Mutations in a minibinder modelled against a DUF6968 domain-containing protein

The target was a DUF6968 domain-containing protein from Sorangium cellulosum.

Target sequence: MYDVRVEDIVAERELVFRESGSELDQPVVVRLGRPHLGEHAPNYTIYYEIQGPGDALYTYFAAGVDSMQALVLVFVAVNAHLDRLKQGGRLSWLDAEDLGFPTGC

Starting binder sequence: MKKLSKEVIEEMVRQFILGVEDIDEKEIKELVELLQQPKNPETDKKLIKVLKKFKKYFPSKSDFKNFAIFIYHYYGGYKNPELKKLFKELLNE

The two are predicted to dock like this:
Amino acid sequence: MYDVRVEDIVAERELVFRESGSELDQPVVVRLGRPHLGEHAPNYTIYYEIQGPGDALYTYFAAGVDSMQALVLVFVAVNAHLDRLKQGGRLSWLDAEDLGFPTGC
Amino acid sequence: MKKLSKEVIEEMVRQFILGVEDIDEKEIKELVELLQQPKNPETDKKLIKVLKKFKKYFPSKSDFKNFAIFIYHYYGGYKNPELKKLFKELLNE
């Protein structure tokens, strides 16, 4: 799980990160893998990665009883990581603070 | 067949507390076992109580909120109006 690269990427988004106190813009790329049956069917697993800023790479997963639940959960997990990045700087997408991912409960 | 293994649930929980020192393993086990149980009014009430124990592992209210939202969606809490209300109260404490 840790340090596993996402295979079969089905979606990605490039964000811009600017560290607090810096004028340097750095890419942050969110990638989602194809939902697939886990080792212990009937669960579905989606690996995701967040690459950047710099050389940072965060790879993990979300799982659900079906692929729809896994999709809901993977966006929650992605938002959680992105919110942690915002503690050290500013993230934007298409020059806006709204990153365009589904949010809320 | 409608639930994930304890190992998968635990891995998903642990992703939110990576790097936290002095984790009480009994609390992780308690949450994981709760998430594997069939849902009923008793487990609904326990979910809120157990989630409150995890507040101490998060450096900010926002980080705890994201964790709690994840668990809530996995649990399916949005299907129960009374649990949704208790959950919103938890997030605003």
């Amino acid at each position: 799980m840790y340090d596993v690269r996402v295979e079969d990427i089905v979606a990605e988004r490039e964000l811009v990160f600017r560290e607090s106190g810096s004028e340097l813009d750095q890419p942050v790329v969110v990638r989602l893998g194809r939902p697939h049956l886990g080792e212990h069917a009937p669960n579905y697993t989606i690996y995701y990665e967040i690459q950047g800023p710099g050389d940072a790479l965060y790879t993990y997963f979300a799982a659900g009883v079906d692929s729809m639940q896994a999709l809901v959960l993977v966006f929650v997990a992605v938002n959680a990581h992105l919110d942690r990045l915002k503690q050290g700087g500013r993230l934007s997408w298409l020059d806006a603070e709204d990153l365009g991912f589904p949010t809320g409960c | 067949m409608k639930k994930l293994s304890k190992e998968v649930i635990e891995e998903m929980v642990r992703q939110f507390i990576l790097g936290v020192e002095d984790i009480d393993e009994k609390e992780i086990k308690e949450l994981v076992e709760l998430l594997q149980q069939p849902k009923n009014p008793e487990t609904d009430k326990k979910l809120i109580k157990v989630l409150k124990k995890f507040k101490k592992y998060f450096p900010s209210k926002s980080d705890f909120k994201n964790f709690a939202i994840f668990i809530y969606h996995y649990y399916g809490g949005y299907k129960n109006p009374e649990l949704k209300k208790l959950f919103k109260e938890l997030l605003n404490e």

All structures were computed, and every statement about binding rests on a prediction of the interface, not on a measurement.

Leu4→Phe/Phe58→Tyr ranked far lower than the starting binder, which remained the baseline. Binder Leu4, in a loop, had rested against target Asn43, Ala63 and Gly64, while Phe58 only grazed target Arg84. The variant could not be placed reliably. A phenyl ring may have been too bulky at position 4, but the mutations were not tested separately.

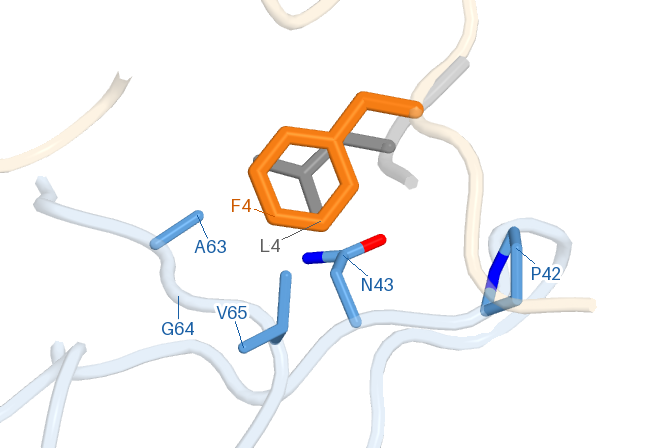
Leu4→Phe near target Asn43, Ala63 and Gly64, with the old side chain gray, the new one orange and target residues blue. Each close-up shows one of several predicted models, with close polar atoms joined by dashes; a bond that most other predictions lack is treated as absent in the text.

Ser60→Val ranked higher and became the baseline. The binder's loop serine had scarcely reached target Gln87, whereas valine lay against it, and binder Asp63 gained packing with target Arg84. The branched nonpolar side chain probably covered the glutamine's methylene groups better.

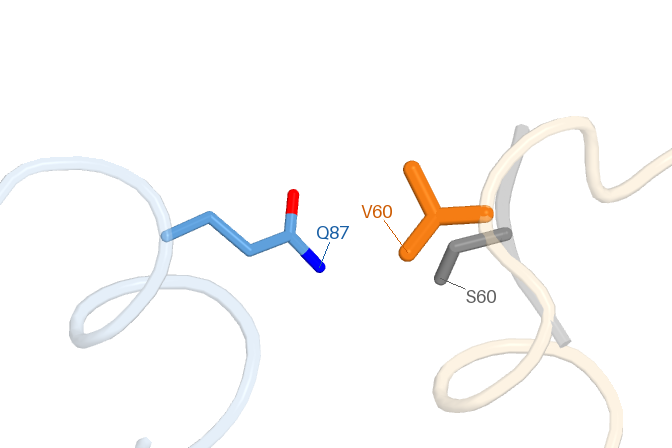
Ser60→Val beside target Gln87.

Asn40→Ser left predicted binding essentially unchanged and was not kept. Neither side chain at this binder loop position made lasting contact with the target.

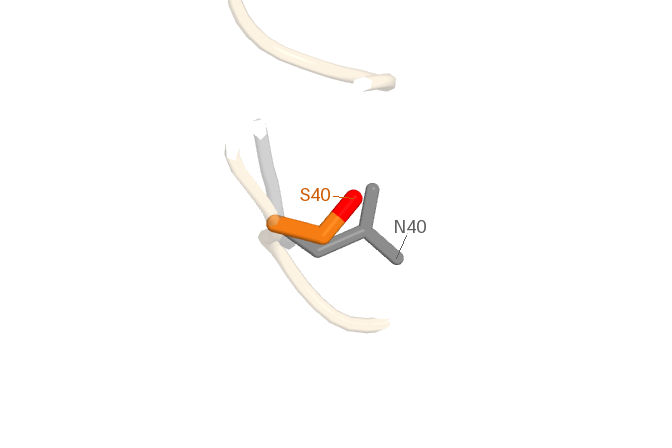
Asn40→Ser, with no target residue close enough to be drawn.

Lys2→Leu/Leu4→Pro/Phe16→Trp underperformed the baseline in silico. Binder positions 2 and 4 both lost target Val65 while keeping their other contacts. In helix 1, Trp16 reached target Ala77 as well as Ala80 but lacked the backbone hydrogen bond that Phe16 had made to target Arg84. Binder Gln15 also lost its hydrogen bond to target Tyr48. These losses may have outweighed the new contacts, though no single mutation could be blamed.

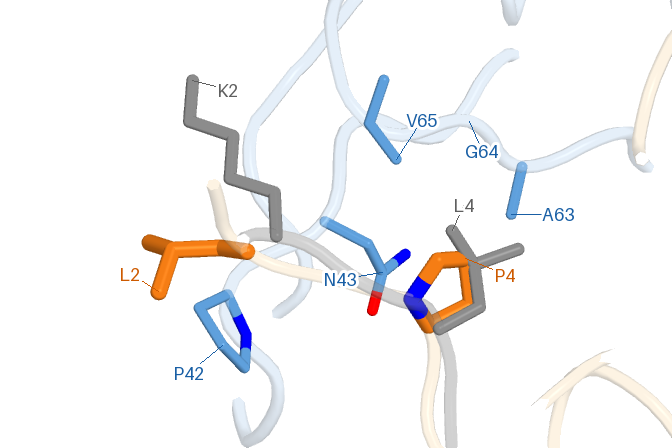
Leu4→Pro and Lys2→Leu near target Pro42, Asn43, Ala63, Gly64 and Val65.

With Phe70→Glu, predicted binding was far weaker. From binder helix 4, the ring had covered target Leu73, Val76 and Ala77; glutamate retained only Val76. Binder Met12 lost target Ala62 and Ala63, and new contacts near the binder's N-terminus did not compensate. Placing a carboxylate on this nonpolar patch probably cost both packing and hydration.

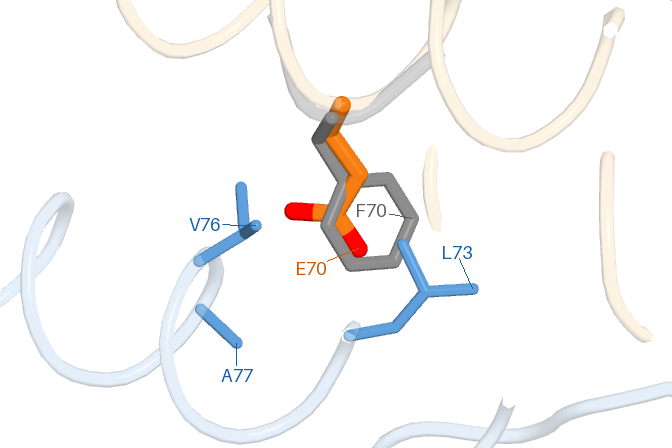
Phe70→Glu beside target Leu73, Val76 and Ala77.

Asp63→Met also ranked far lower. The aspartate, in binder helix 4, had formed a salt bridge with target Arg84 and a hydrogen bond with target Gln87. Methionine made neither and merely brushed Gln87, and binder Val60 lost its contact with that glutamine. This polar end of the target helix appeared to favor a good hydrogen-bond acceptor.

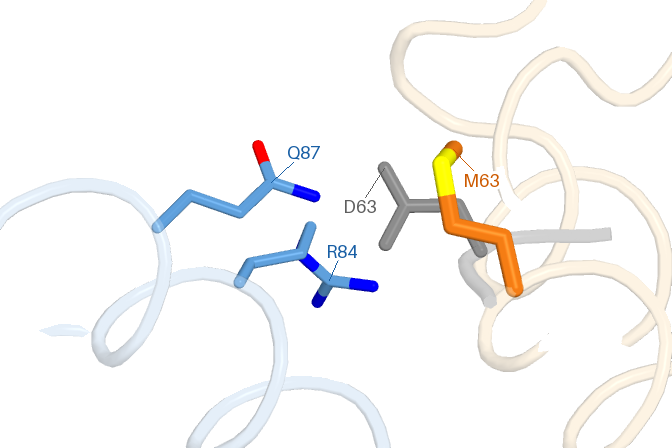
Asp63→Met beside target Arg84 and Gln87.

Glu11→Lys/Ser62→Gln outperformed the baseline in silico and replaced it. Despite the charge reversal, Lys11 in binder helix 1 kept the backbone hydrogen bond to target Tyr60 and the contact with target Phe61. In helix 4, Ser62 had only skimmed target Gln87, while the longer Gln62 settled against target Asp83. Binder His73 lost target Val72. Either the added reach or the altered charge could have produced the gain.

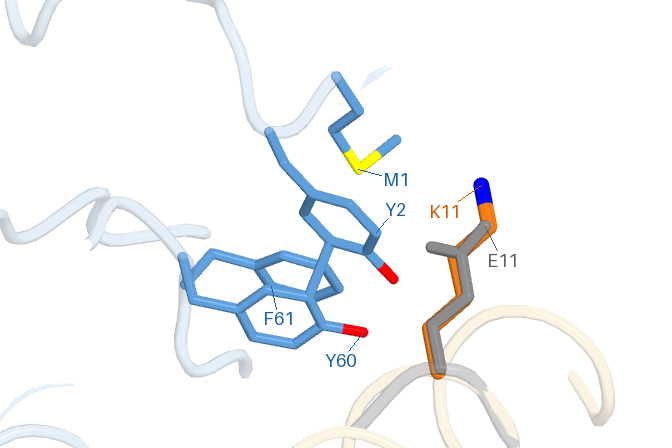
Glu11→Lys near target Met1, Tyr2, Tyr60 and Phe61.

Leu18→Phe/Val60→Ile ranked level with the baseline and was not adopted. Binder loop position 18 traded a faint contact with target Tyr58 for one with target Met1, and Ile60 met target Gln87 as valine had. The larger side chains brought no net benefit, even though binder His73 gained target Val72 and Cys105.

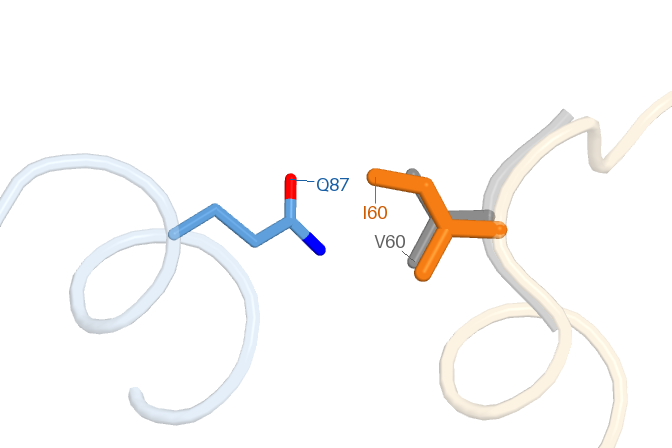
Val60→Ile beside target Gln87.

Predicted binding was far weaker for Lys2→Gly/Phe16→Lys. Glycine all but gave up the contact with target Val65. Binder Phe16 had lain on target Ala80 and hydrogen-bonded through backbone to Arg84, whereas lysine only skirted these residues and Ala77. Binder Gln15 also lost its bond to the backbone of target Phe61. A positive charge beside alanines and an arginine was a plausible cause, although the glycine may have contributed.

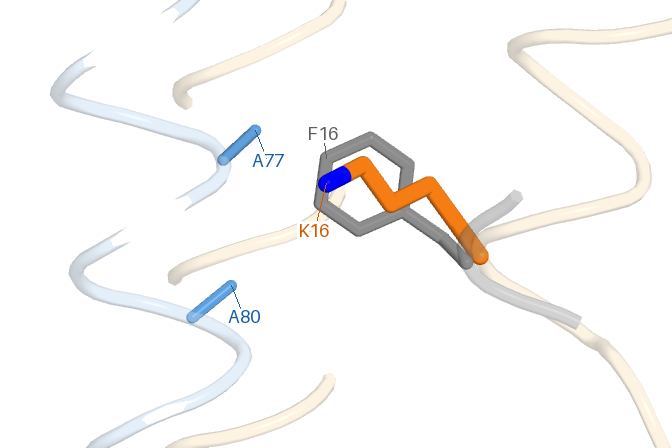
Phe16→Lys beside target Ala77 and Ala80.

Lys2→Leu/Glu7→His made no appreciable difference to the ranking and was set aside. Binder position 2 shifted from target Val65 to Pro42, and position 7, in helix 1, had no persistent target contact in either form. This tolerance suggested that the earlier loss with Leu2 owed more to the accompanying Pro4 or Trp16.

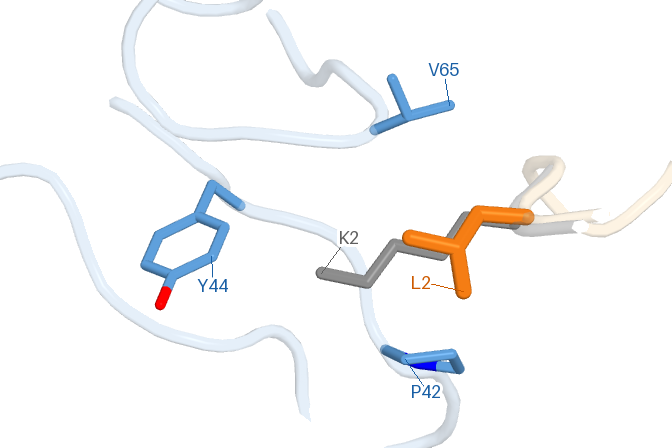
Lys2→Leu near target Pro42, Tyr44 and Val65.

Phe16→Val/Asp63→Ser underperformed by a wide margin in silico, and no dependable binding geometry emerged. Both shortened binder side chains had engaged the same target helix, Phe16 at Ala80 and Arg84, and Asp63 at Arg84 and Gln87. Valine and serine may have lacked the reach to do so, but their effects could not be separated.

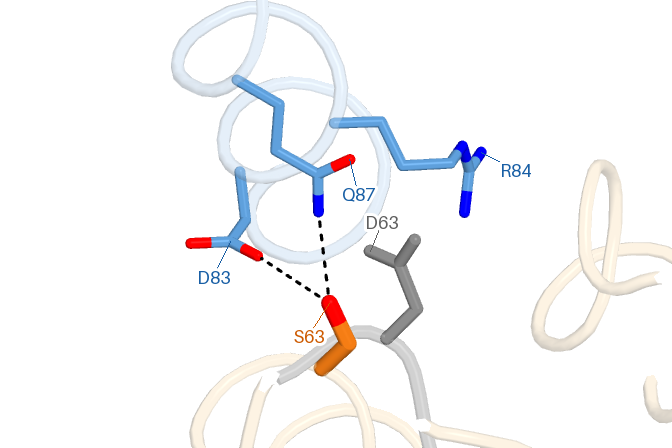
Asp63→Ser near target Asp83, Arg84 and Gln87.

For Gln36→Ser/Leu91→Met, predicted binding was stronger, and both mutations entered the baseline. Position 36, in binder helix 2, had no lasting target contact before or after. In helix 5, Met91 reached the target's terminal Cys105, which leucine had not held. Binder His73 regained target Val72, while Phe70 lost target Ala77. The long, flexible methionine offered the more direct explanation, though it was not tested alone.

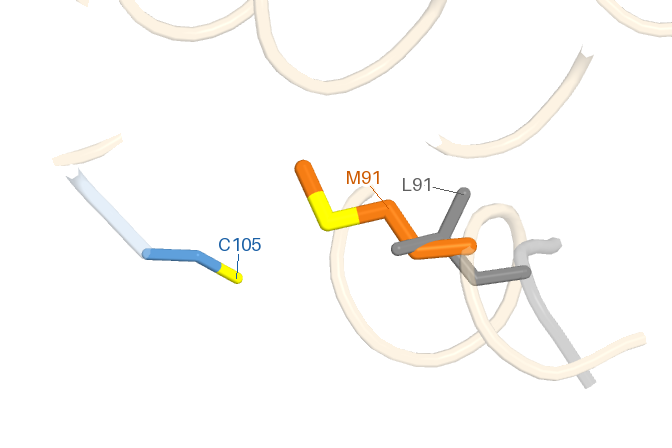
Leu91→Met beside target Cys105.

Ile9→Leu/Met12→Gln/Leu18→Ile ranked higher, and all three were carried forward. Binder position 9 remained without a regular target partner. Met12, in helix 1, had made only packing contacts with target Phe61, Ala62 and Ala63; Gln12 kept the first two and hydrogen-bonded to the backbone of Phe61 and Ala63. An amide can both donate and accept, which suits a strand's exposed backbone and may explain part of the gain. Binder position 18 moved from target Tyr58 to Arg84, and Phe16 spread onto target Val76 and Ala77. The improvement came despite the loss of the bonds from Phe16 and Asp63 to target Arg84, including the salt bridge.

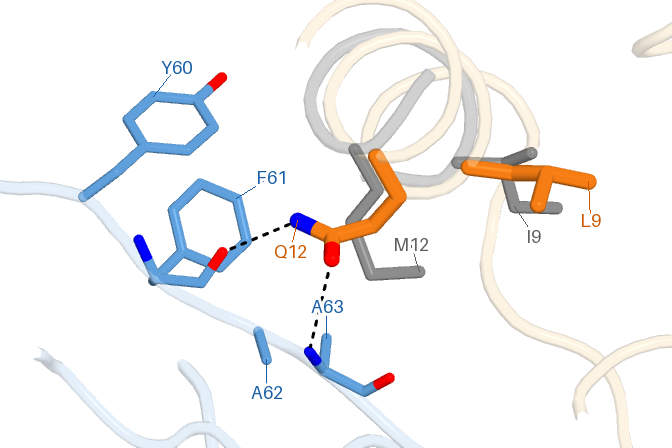
Met12→Gln and Ile9→Leu near target Tyr60, Phe61, Ala62 and Ala63.

Asp63→Leu ranked far below this baseline and could not be positioned with confidence. Binder Asp63 had by then retained only its hydrogen bond to target Gln87, which a leucine side chain cannot form. Together with the methionine result, this implied that the aspartate's value went beyond the salt bridge.

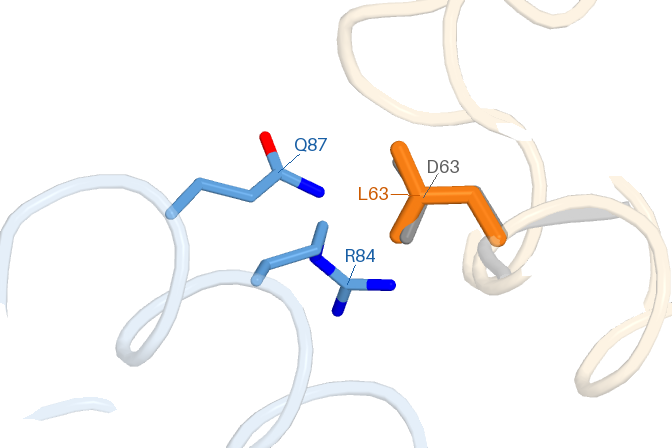
Asp63→Leu near target Arg84 and Gln87, with the variant laid onto the earlier design's pose.

Leu4→His/Gln12→Glu/Tyr74→Met gave far weaker predicted binding and no trustworthy model of the complex. Binder Leu4 had fitted against target Asn43, Ala63 and Gly64, while Tyr74, in helix 4, had only lightly touched target Gln69 and Leu73. Glutamate lacks the amide donor with which Gln12 could bond to target backbone carbonyls, but any of the three mutations might have been responsible.

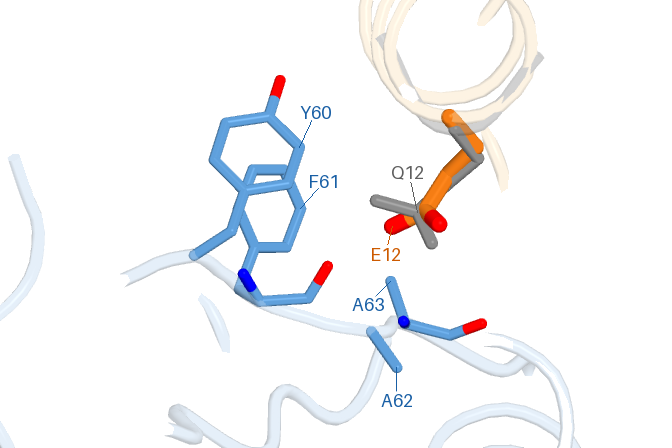
Gln12→Glu near target Tyr60, Phe61, Ala62 and Ala63, with the variant superposed on the earlier design's pose.

Leu4→His/His73→Ile likewise ranked far lower, with its placement left uncertain. Binder His73, in helix 4, had leaned on target Val72, a partner that should in principle accept isoleucine. The recurrence of His4 raised the suspicion that a polar ring fitted poorly against target Ala63 and Gly64, without establishing it.

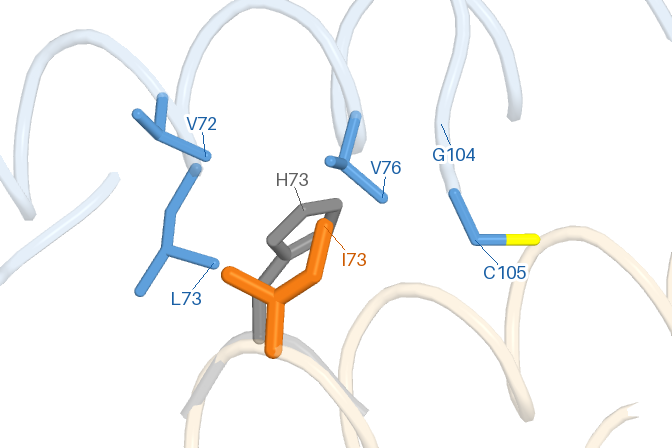
His73→Ile near target Val72, Leu73, Val76, Gly104 and Cys105, with the variant laid onto the earlier design's pose.

Phe70→Trp/His73→Trp heavily underperformed the baseline in silico and yielded no reliable arrangement on the target. Binder Phe70 and His73 had sat against target Leu73 and Val72, respectively. Two indole rings a helical turn apart may have crowded this surface, although either alone might have been enough.

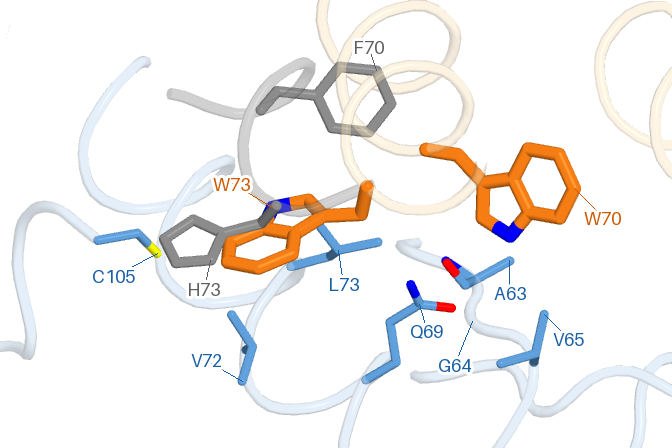
His73→Trp and Phe70→Trp near target Ala63, Gly64, Val65, Gln69, Val72, Leu73 and Cys105.

The best design overall carried Ile9→Leu/Glu11→Lys/Met12→Gln/Leu18→Ile/Gln36→Ser/Ser60→Val/Ser62→Gln/Leu91→Met. It ranked far higher than the starting binder, and its interface was predicted with confidence.

Final binder sequence: MKKLSKEVLEKQVRQFIIGVEDIDEKEIKELVELLSQPKNPETDKKLIKVLKKFKKYFPVKQDFKNFAIFIYHYYGGYKNPELKKLFKELMNE

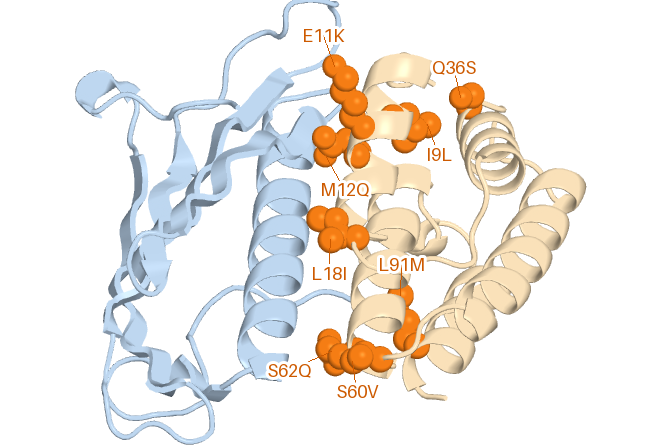
The whole final complex, with the target pale blue, the binder pale orange and side chains that differ from the start as orange spheres.

Along the target strand from Tyr60 to Gly64, the predictions favored backbone-binding amides at binder positions 12 and 15, flanked by the aliphatic Leu4 and Val8. On the nonpolar face of the target helix, from Val72 to Ala80, they favored retaining binder Phe16, Ile69, Phe70 and His73. The polar end of that helix was matched by binder Gln62 and Asn66 at target Asp83 and by binder Asp63 at target Gln87, with the branched Ile18 and Val60 resting against target Arg84 and Gln87. Binder Tyr72, Lys88 and Met91 gathered around target Cys105. Val8, Gln15, Asn66, Ile69, Tyr72 and Lys88 were never mutated, so their roles were inferred from contacts alone.

The predictions most clearly disfavored a negative charge at binder position 70 and a nonpolar replacement for Asp63. Variants replacing Leu4, Phe16 or His73 also ranked lower, but always carried other mutations, so caution at those positions was less firmly grounded. Overall, the models favored moderately sized hydrophobic side chains over the target's nonpolar surface and hydrogen-bonding partners for its exposed backbone and polar residues.